User: The target is the bacterial chemotaxis protein CheW, which helps link chemoreceptors to their signalling kinase. Which part of its surface does this 77-residue minibinder cover?
Target sequence: MATKQFVTFRIESDLLGIDVLRVREISRILDITPVPEAPAYVRGLVNLRGQTLTVFDLGIRLGLPRRKITEESHNVVLKHHPVGLLVDSIGNIVQCDELEVEQGPANAGSIEEKFIEGVLKLEDELLVILHTGKLLEYVGL
Starting binder sequence: PSELERQLYQIFRDAGKLSESEIDDAVSRIMKISKDYGLSKNDVALEIAKILEIHEDENLSVDQIIEKFEEWVKEIQ

In silico complex, binder last:
Amino acid sequence: MATKQFVTFRIESDLLGIDVLRVREISRILDITPVPEAPAYVRGLVNLRGQTLTVFDLGIRLGLPRRKITEESHNVVLKHHPVGLLVDSIGNIVQCDELEVEQGPANAGSIEEKFIEGVLKLEDELLVILHTGKLLEYVGL
Amino acid sequence: PSELERQLYQIFRDAGKLSESEIDDAVSRIMKISKDYGLSKNDVALEIAKILEIHEDENLSVDQIIEKFEEWVKEIQ
């Protein structure tokens, strides 16, 4: 029985997650340089230790309002892609057995089903597991 | 106990591989390394979670977990 672990984070009241093995690091928000004519969900570029990364506004990418950057905001940097996801706040790492992740049609609030890989029932809420491939789909970067 | 310390205990307990005394040893050593190098709390927790998931089938000792964690620390310096 394979164990899965997820980095968790918030967009508004939604608790979302990504497999820890798909995350390179979690950084604080750096100075983001806007990119003219980029898709709306591209918040801009950052330089992280000499590497240029594209920062997605995860709210806009998921069909939600643009995120305000606060002291709680974080950049979830993906492994194998020069992309970071701007999120409202970072949660705990969550572990479960792979079989506890539920598939199929689910109403995860305001998030489009195509971005949902699965859901995990926690004690007080649902963890919505994101489909990282779909997040990156049709990007020109 | 700090937020990172609580997260580390939870990560090790969820993995179910080490005794409580082994978890105490591991957490203490990780916390010291994290403080000595000024490491990000989120990245420390992330790296420990990765080590335990990647090596789930290998029954790593505390010393082996610390060795892999220290290798990561060297990579990010």

Reply: It covers a mostly strand-built face of CheW, with a short helical stretch at V20 and L21. The target offers greasy side chains there (V20, L21, V23, I26, I93), exposed backbone at Q5, V23 and I26, acidic D19 and E25, and basic K79. The binder's helix 3 supplies most of the contacts, and helix 1 reaches Q95. The structures are models, and each verdict on binding comes from a computed estimate of the interface, not from an experiment.

User: The starting design is the first incumbent. Does I11→L/E56→P compromise binding relative to it?

Reply: In the incumbent, binder I11 on helix 1 only grazes the target's Q5, I93 and Q95, while E56, in the loop after helix 3, hydrogen-bonds to T3. Yes, the mutant is predicted to be far worse, so the incumbent stays. L11 settles against I93, but P56 has no steady contact. Proline's side chain cannot hydrogen-bond, so losing T3 probably hurts, though the pair doesn't separate the two mutations.

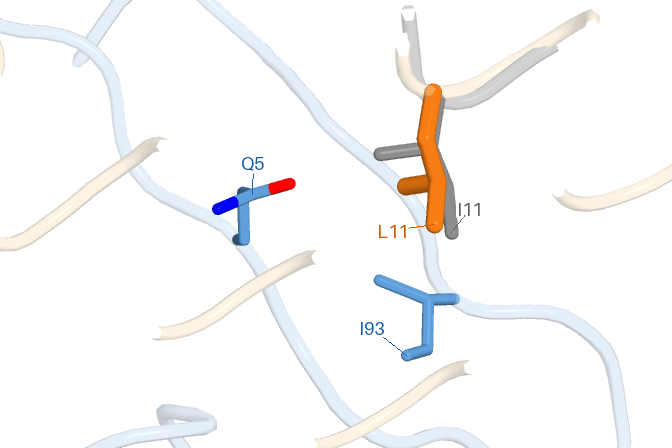
Close-up of I11→L near the target's Q5 and I93, with the old side chain gray, the new one orange and the target's residues blue. Dashes in these pictures mark polar contacts in a single prediction; some don't hold up in repeat predictions, and the text doesn't count them.

User: Predict the direction in which K50→E/E56→T shifts affinity for the target.

Reply: Binder K50, on helix 3, lies against the target's V20 and L21 and hydrogen-bonds to the backbone of V23, despite having K79's like charge nearby. E56 still holds T3. The prediction is sharply downward, and the incumbent is kept. The mutant has no reliable modelled pose, so its contacts can't be read. Glutamate is shorter than lysine and oppositely charged, so it probably can't do lysine's job, even with K79 close by.

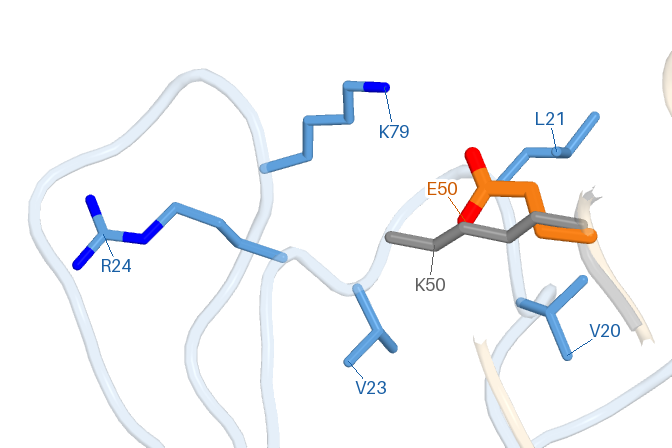
K50→E laid onto the earlier design's pose, with the target's V20, L21, V23, R24 and K79.

User: Does A15→N/E53→Y cost us anything in binding to the target?

Reply: A15, on helix 1, just brushes the target's Q95. E53, on helix 3, hydrogen-bonds to the backbone of Q5 and lies on L21, but its negative charge is close to D19's. Yes, binding is predicted to be lost, plainly though not drastically, and the incumbent stands. N15 does no more than A15 did. Y53 keeps L21 but loses the Q5 bond, and neighbouring A49 and K50 each lose a contact too. Tyrosine's bulk may be disturbing them.

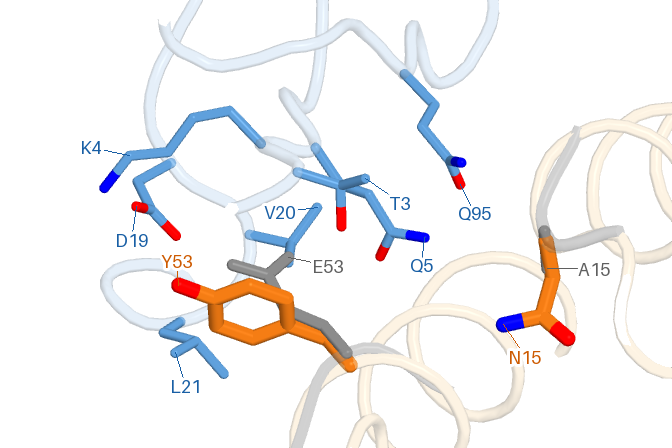
Close-up of A15→N and E53→Y, with the target's Q5, D19, L21 and Q95 among the residues drawn.

User: Is binding preserved, improved or reduced following D43→G/L46→V?

Reply: Both positions are on helix 3. D43 touches the target's E25, a like charge, and hydrogen-bonds to the backbone of I26. L46 packs against V20, V23 and E25. Binding is predicted to be greatly reduced, so the incumbent remains. G43 makes no steady contact and V46 keeps only V20. Both replacements are smaller, which likely leaves part of the surface uncovered.

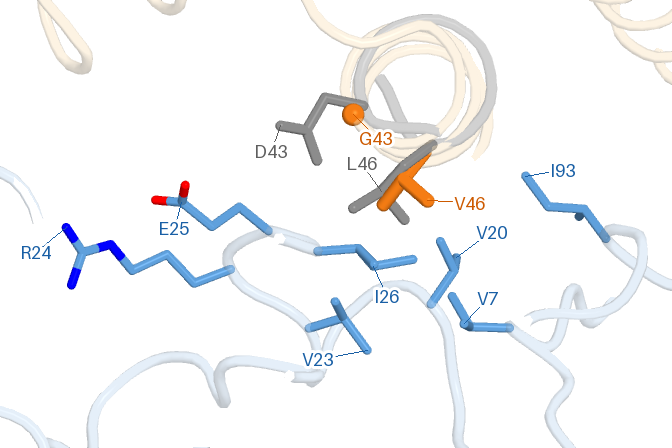
Close-up of D43→G and L46→V, with the target's V20, V23, E25 and I26 among the residues drawn.

User: Does K50→W/E53→Y disrupt the binder's association with the target?

Reply: K50 is the lysine lying on V20 and L21 and bonded to V23's backbone; E53 is bonded to Q5's backbone and sits on L21. Yes, the model expects severe disruption, and the incumbent is unchanged. No trustworthy pose emerges, so there are no new contacts to interpret. Two bulky aromatics replacing two charged side chains may simply not fit here.

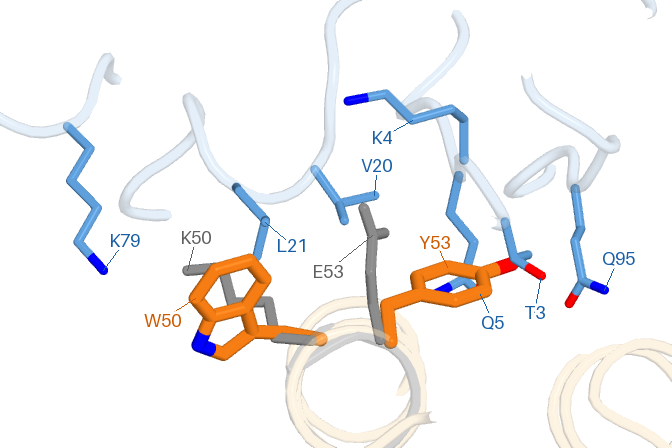
K50→W and E53→Y laid onto the earlier design's pose, with the target's Q5, V20, L21 and K79 among the residues drawn.

User: Suppose I11→V/A15→G were introduced. What would happen to binding?

Reply: Both helix 1 residues have only marginal contacts: I11 with the target's Q5, I93 and Q95, and A15 with Q95. Binding would probably weaken a great deal, so the incumbent holds its place. V11 loses its touch on I93 and G15 still grazes Q95. Those changes look too small to explain so large a predicted drop.

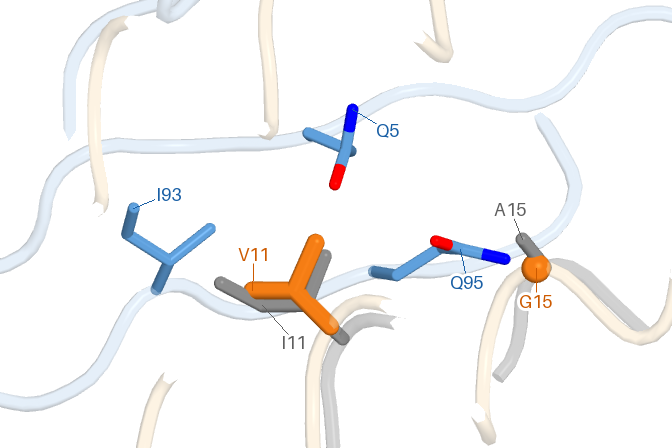
Close-up of I11→V and A15→G beside the target's Q5, I93 and Q95.

User: Does E53→Q compromise binding relative to the incumbent?

Reply: E53 bonds to Q5's backbone and packs on L21, with D19's like charge nearby. No, it's a predicted improvement, and this mutant becomes the new incumbent. Q53 keeps both contacts and adds a second hydrogen bond to Q5. Elsewhere, the binder's N42 gains one to the target's H74. Glutamine is neutral, so relief from D19's repulsion is a likely reason, and here a single mutation accounts for the whole change.

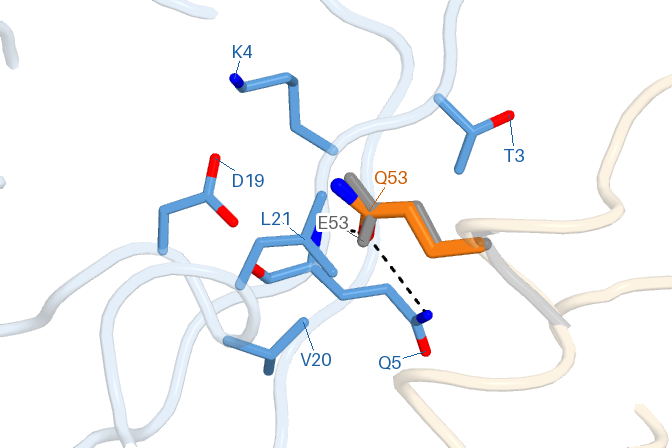
Close-up of E53→Q, with the target's Q5, D19 and L21 among the residues drawn.

User: Which way does A15→I/D57→P shift affinity?

Reply: In the new incumbent, A15's backbone hydrogen-bonds to the target's Q95, while D57, in the loop after helix 3, touches nothing steadily. Affinity likely drops, and by a lot, so the incumbent stays. I15 packs on Q95, but the backbone bonds from both 15 and D14 to Q95 disappear. Q53 gains a bond to D19, which evidently doesn't compensate. Isoleucine's extra size probably spoils the close approach at Q95, though any part played by P57 can't be separated.

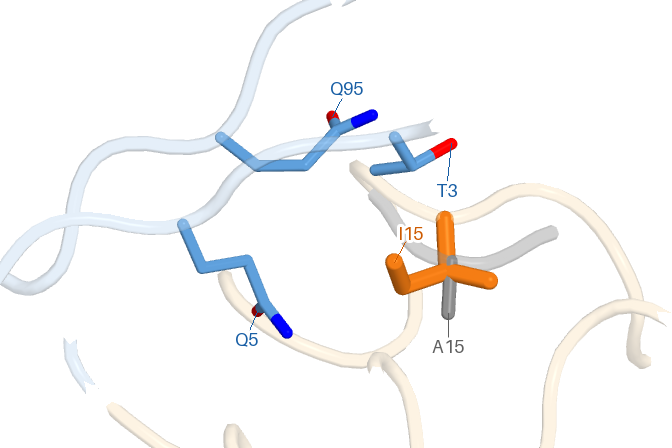
Close-up of A15→I, with the target's T3, Q5 and Q95.

User: Does D14→E/S19→N cost us anything?

Reply: D14, on helix 1, packs on the target's Q95 and bonds to it through its backbone. S19, in a loop, has no steady contact. Yes, some binding is lost in the prediction, a plain decline, and the incumbent is retained. E14 repeats both of D14's contacts and N19 still touches nothing. The one visible loss is the bond between the binder's N42 and the target's H74, so the contacts give no clear reason.

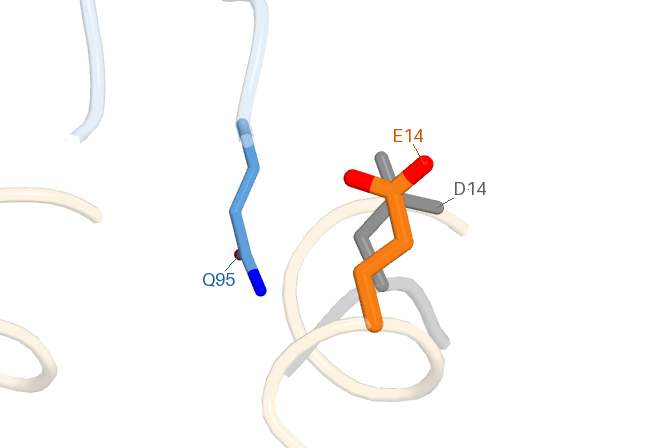
Close-up of D14→E beside the target's Q95.

User: And following D14→L/K50→D, is binding preserved, improved or reduced?

Reply: D14 holds Q95 as before, and K50 still covers V20 and L21 while bonding to V23's backbone. Reduced, and severely, by the model's estimate; the incumbent carries on. Again there is no dependable pose. Aspartate is much shorter than lysine and carries the opposite charge, so it is a poor stand-in at 50, but L14 may share the blame.

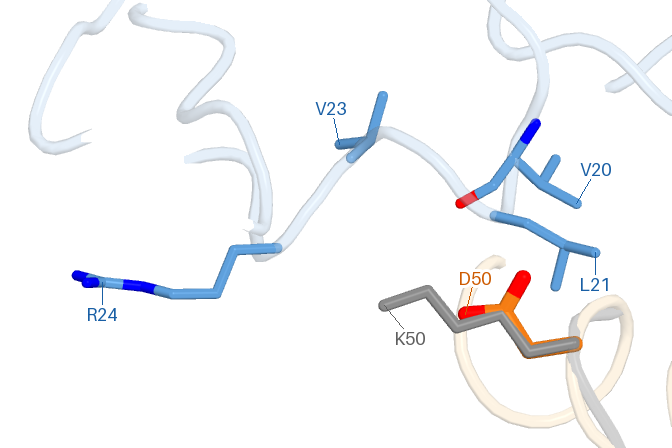
K50→D laid onto the earlier design's pose, with the target's V20, L21, V23 and R24.

User: Does I11→M/E56→N disrupt the association?

Reply: I11 still only skims Q5, I93 and Q95. E56 now lies on the target's A2 and T3 and hydrogen-bonds to T3, including its backbone. Yes, association is predicted to suffer, plainly but not drastically, so the incumbent stays. M11 gains packing on I93, whereas N56 keeps just one bond to T3. Contacts elsewhere are traded: Q7 gains N92 and I93's backbone, while Q10 loses that backbone and D43 loses E25. Asparagine is shorter than glutamate, which may explain the thinner grip on T3.

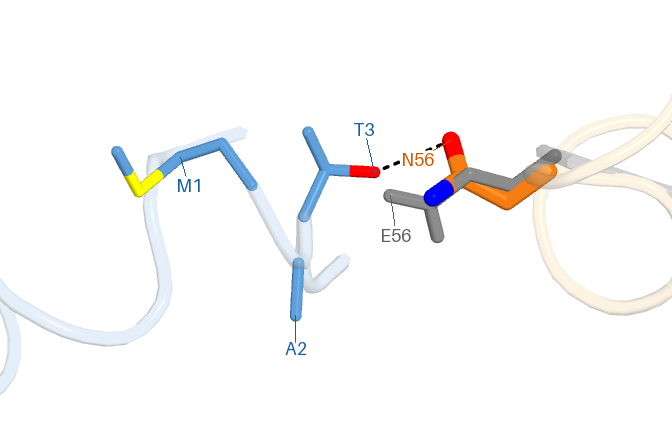
Close-up of E56→N with the target's M1, A2 and T3.

User: Suppose A15→H/I54→F were introduced. What then?

Reply: A15's backbone bonds to Q95, and I54, on helix 3, packs on the target's L21. Binding would probably weaken badly, leaving the incumbent in place. H15 merely grazes Q95 and F54 has no steady contact. K50 also loses L21, and Q53 swaps Q5's backbone for T3's. Both new side chains are larger, so poor fit is a reasonable inference, with the blame undivided.

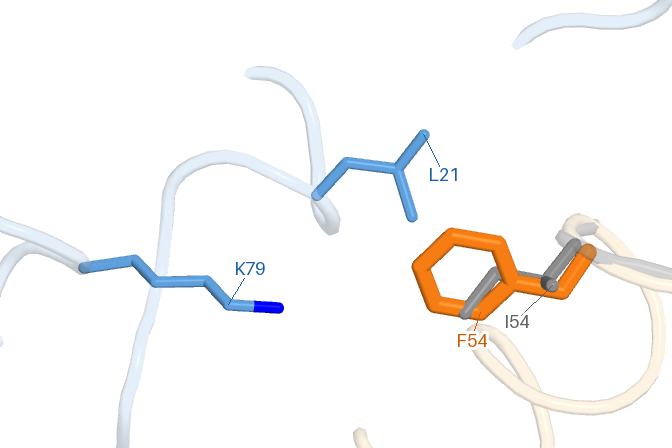
Close-up of I54→F with the target's L21 and K79.

User: Does N42→Y/E56→Q compromise binding relative to the incumbent?

Reply: N42, on helix 3, packs on the target's I26 and hydrogen-bonds to H74; E56 holds A2 and T3. No, the mutant is predicted to be better and becomes the incumbent. Y42 gives up the H74 bond but packs across I26, H74 and I90. Q56 keeps both bonds to T3 while losing its packing. I11 now rests on I93, and K50 adds a bond to R24's backbone. Tyrosine's broad aromatic ring likely covers more surface than asparagine, but the gain belongs to the pair.

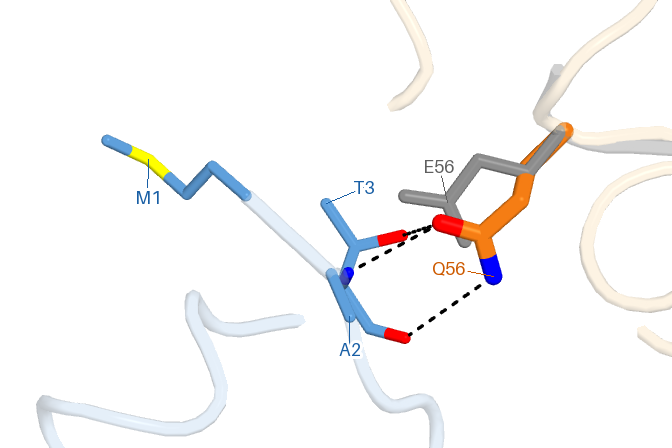
Close-up of E56→Q with the target's M1, A2 and T3.

User: In which direction does L46→Y/K50→G push affinity?

Reply: L46 packs on V20, V23, E25 and I26. K50 covers V20 and L21 and bonds to the backbone of V23 and R24. Downward, steeply, according to the prediction, so the incumbent is kept. The pose is too uncertain to read. Glycine has no side chain to replace lysine's contacts, but this pair can't show whether Y46 is harmful too.

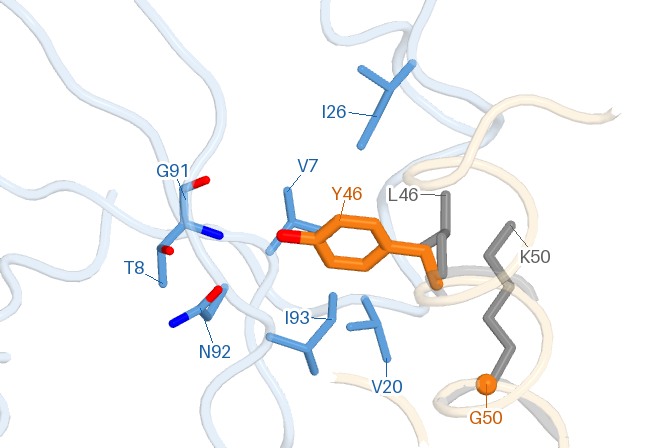
L46→Y and K50→G laid onto the earlier design's pose, with the target's V20, I26 and I93 among the residues drawn.

User: Does E3→R/D43→N cost us anything?

Reply: E3, on helix 1, barely meets the target's N92. D43 bonds to I26's backbone with E25's like charge close by. No cost: binding is predicted to gain, and this mutant takes over as incumbent. R3 hydrogen-bonds to the backbone of I90 and G91. N43 keeps the I26 bond and packs on E25 and I26. Removing a negative charge beside E25 probably helps, as may arginine's longer reach, but their shares are unknown.

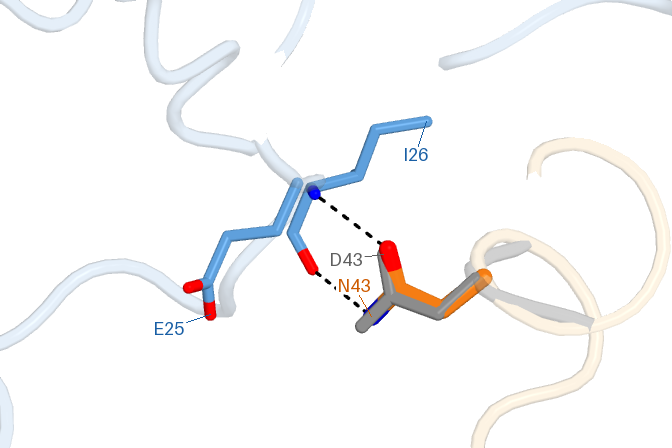
Close-up of D43→N with the target's E25 and I26.

User: What about L46→Y alone: preserved, improved or reduced?

Reply: L46 packs on V20, V23 and E25. Binding is predicted to be greatly reduced, and the incumbent stays. No confident placement comes out of the model, but the mutation is isolated this time: Y46 is damaging by itself. A larger side chain with a polar hydroxyl probably suits this greasy spot poorly.

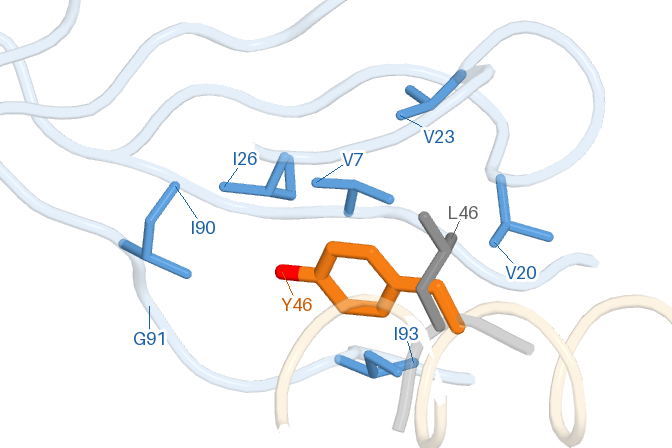
Close-up of L46→Y, with the target's V20, V23, I26 and I93 among the residues drawn.

User: Does R3→L/I11→V disrupt the association?

Reply: R3 bonds to the backbone of I90 and G91, and I11 packs on I93. Yes, a plain loss is predicted, and the incumbent remains. L3 has no steady contact and V11 only skims Q5. Y42 gains a bond to G91's backbone but loses H74, while N43 loses I26 and L46 loses V23. Leucine's nonpolar side chain can't replace arginine's hydrogen bonds, a likely part of the cost.

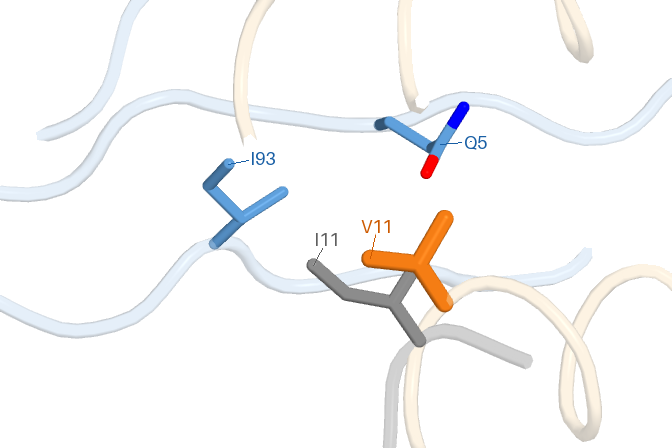
Close-up of I11→V with the target's Q5 and I93.

User: Which design ends up best overall?

Reply: The E3→R/D43→N mutant, which also carries E53→Q and N42→Y/E56→Q from earlier. It is predicted to be far better than the start, with a confident modelled interface.
Final binder sequence: PSRLERQLYQIFRDAGKLSESEIDDAVSRIMKISKDYGLSKYNVALEIAKILQIHQDENLSVDQIIEKFEEWVKEIQ

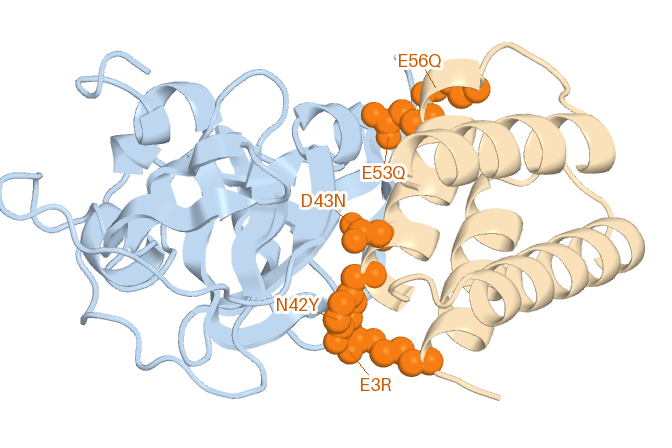
The whole final complex, with the target pale blue, the binder pale orange and the side chains that differ from the start shown as orange spheres.

User: So what does this face of CheW want from a binder?

Reply: The predictions favor a greasy core on helix 3 framed by polar side chains. Keep leucine at 46 for V20 and V23: tyrosine alone ruins the prediction, and valine fell in a pair. Keep lysine at 50, where E, W, D and G all came with large drops, though always alongside another mutation. I54, against L21, also looks worth keeping.

Near the target's acidic D19 and E25, neutral side chains that still hydrogen-bond look best. Glutamine at 53 has the clearest support, because it was tested alone; asparagine at 43 rose as part of a pair. Glutamine at 56 suits T3, tyrosine at 42 suits I26, H74 and I90, and arginine at 3 suits the backbone of I90 and G91, but those gains were also shared.

On helix 1, keep D14 and a small alanine at 15 beside Q95, and isoleucine at 11 near I93. Every replacement tried at these three positions fell, always in pairs, so the individual blame is uncertain. Above all, avoid negative charge next to D19 or E25, bulk at 46, and the loss of lysine at 50.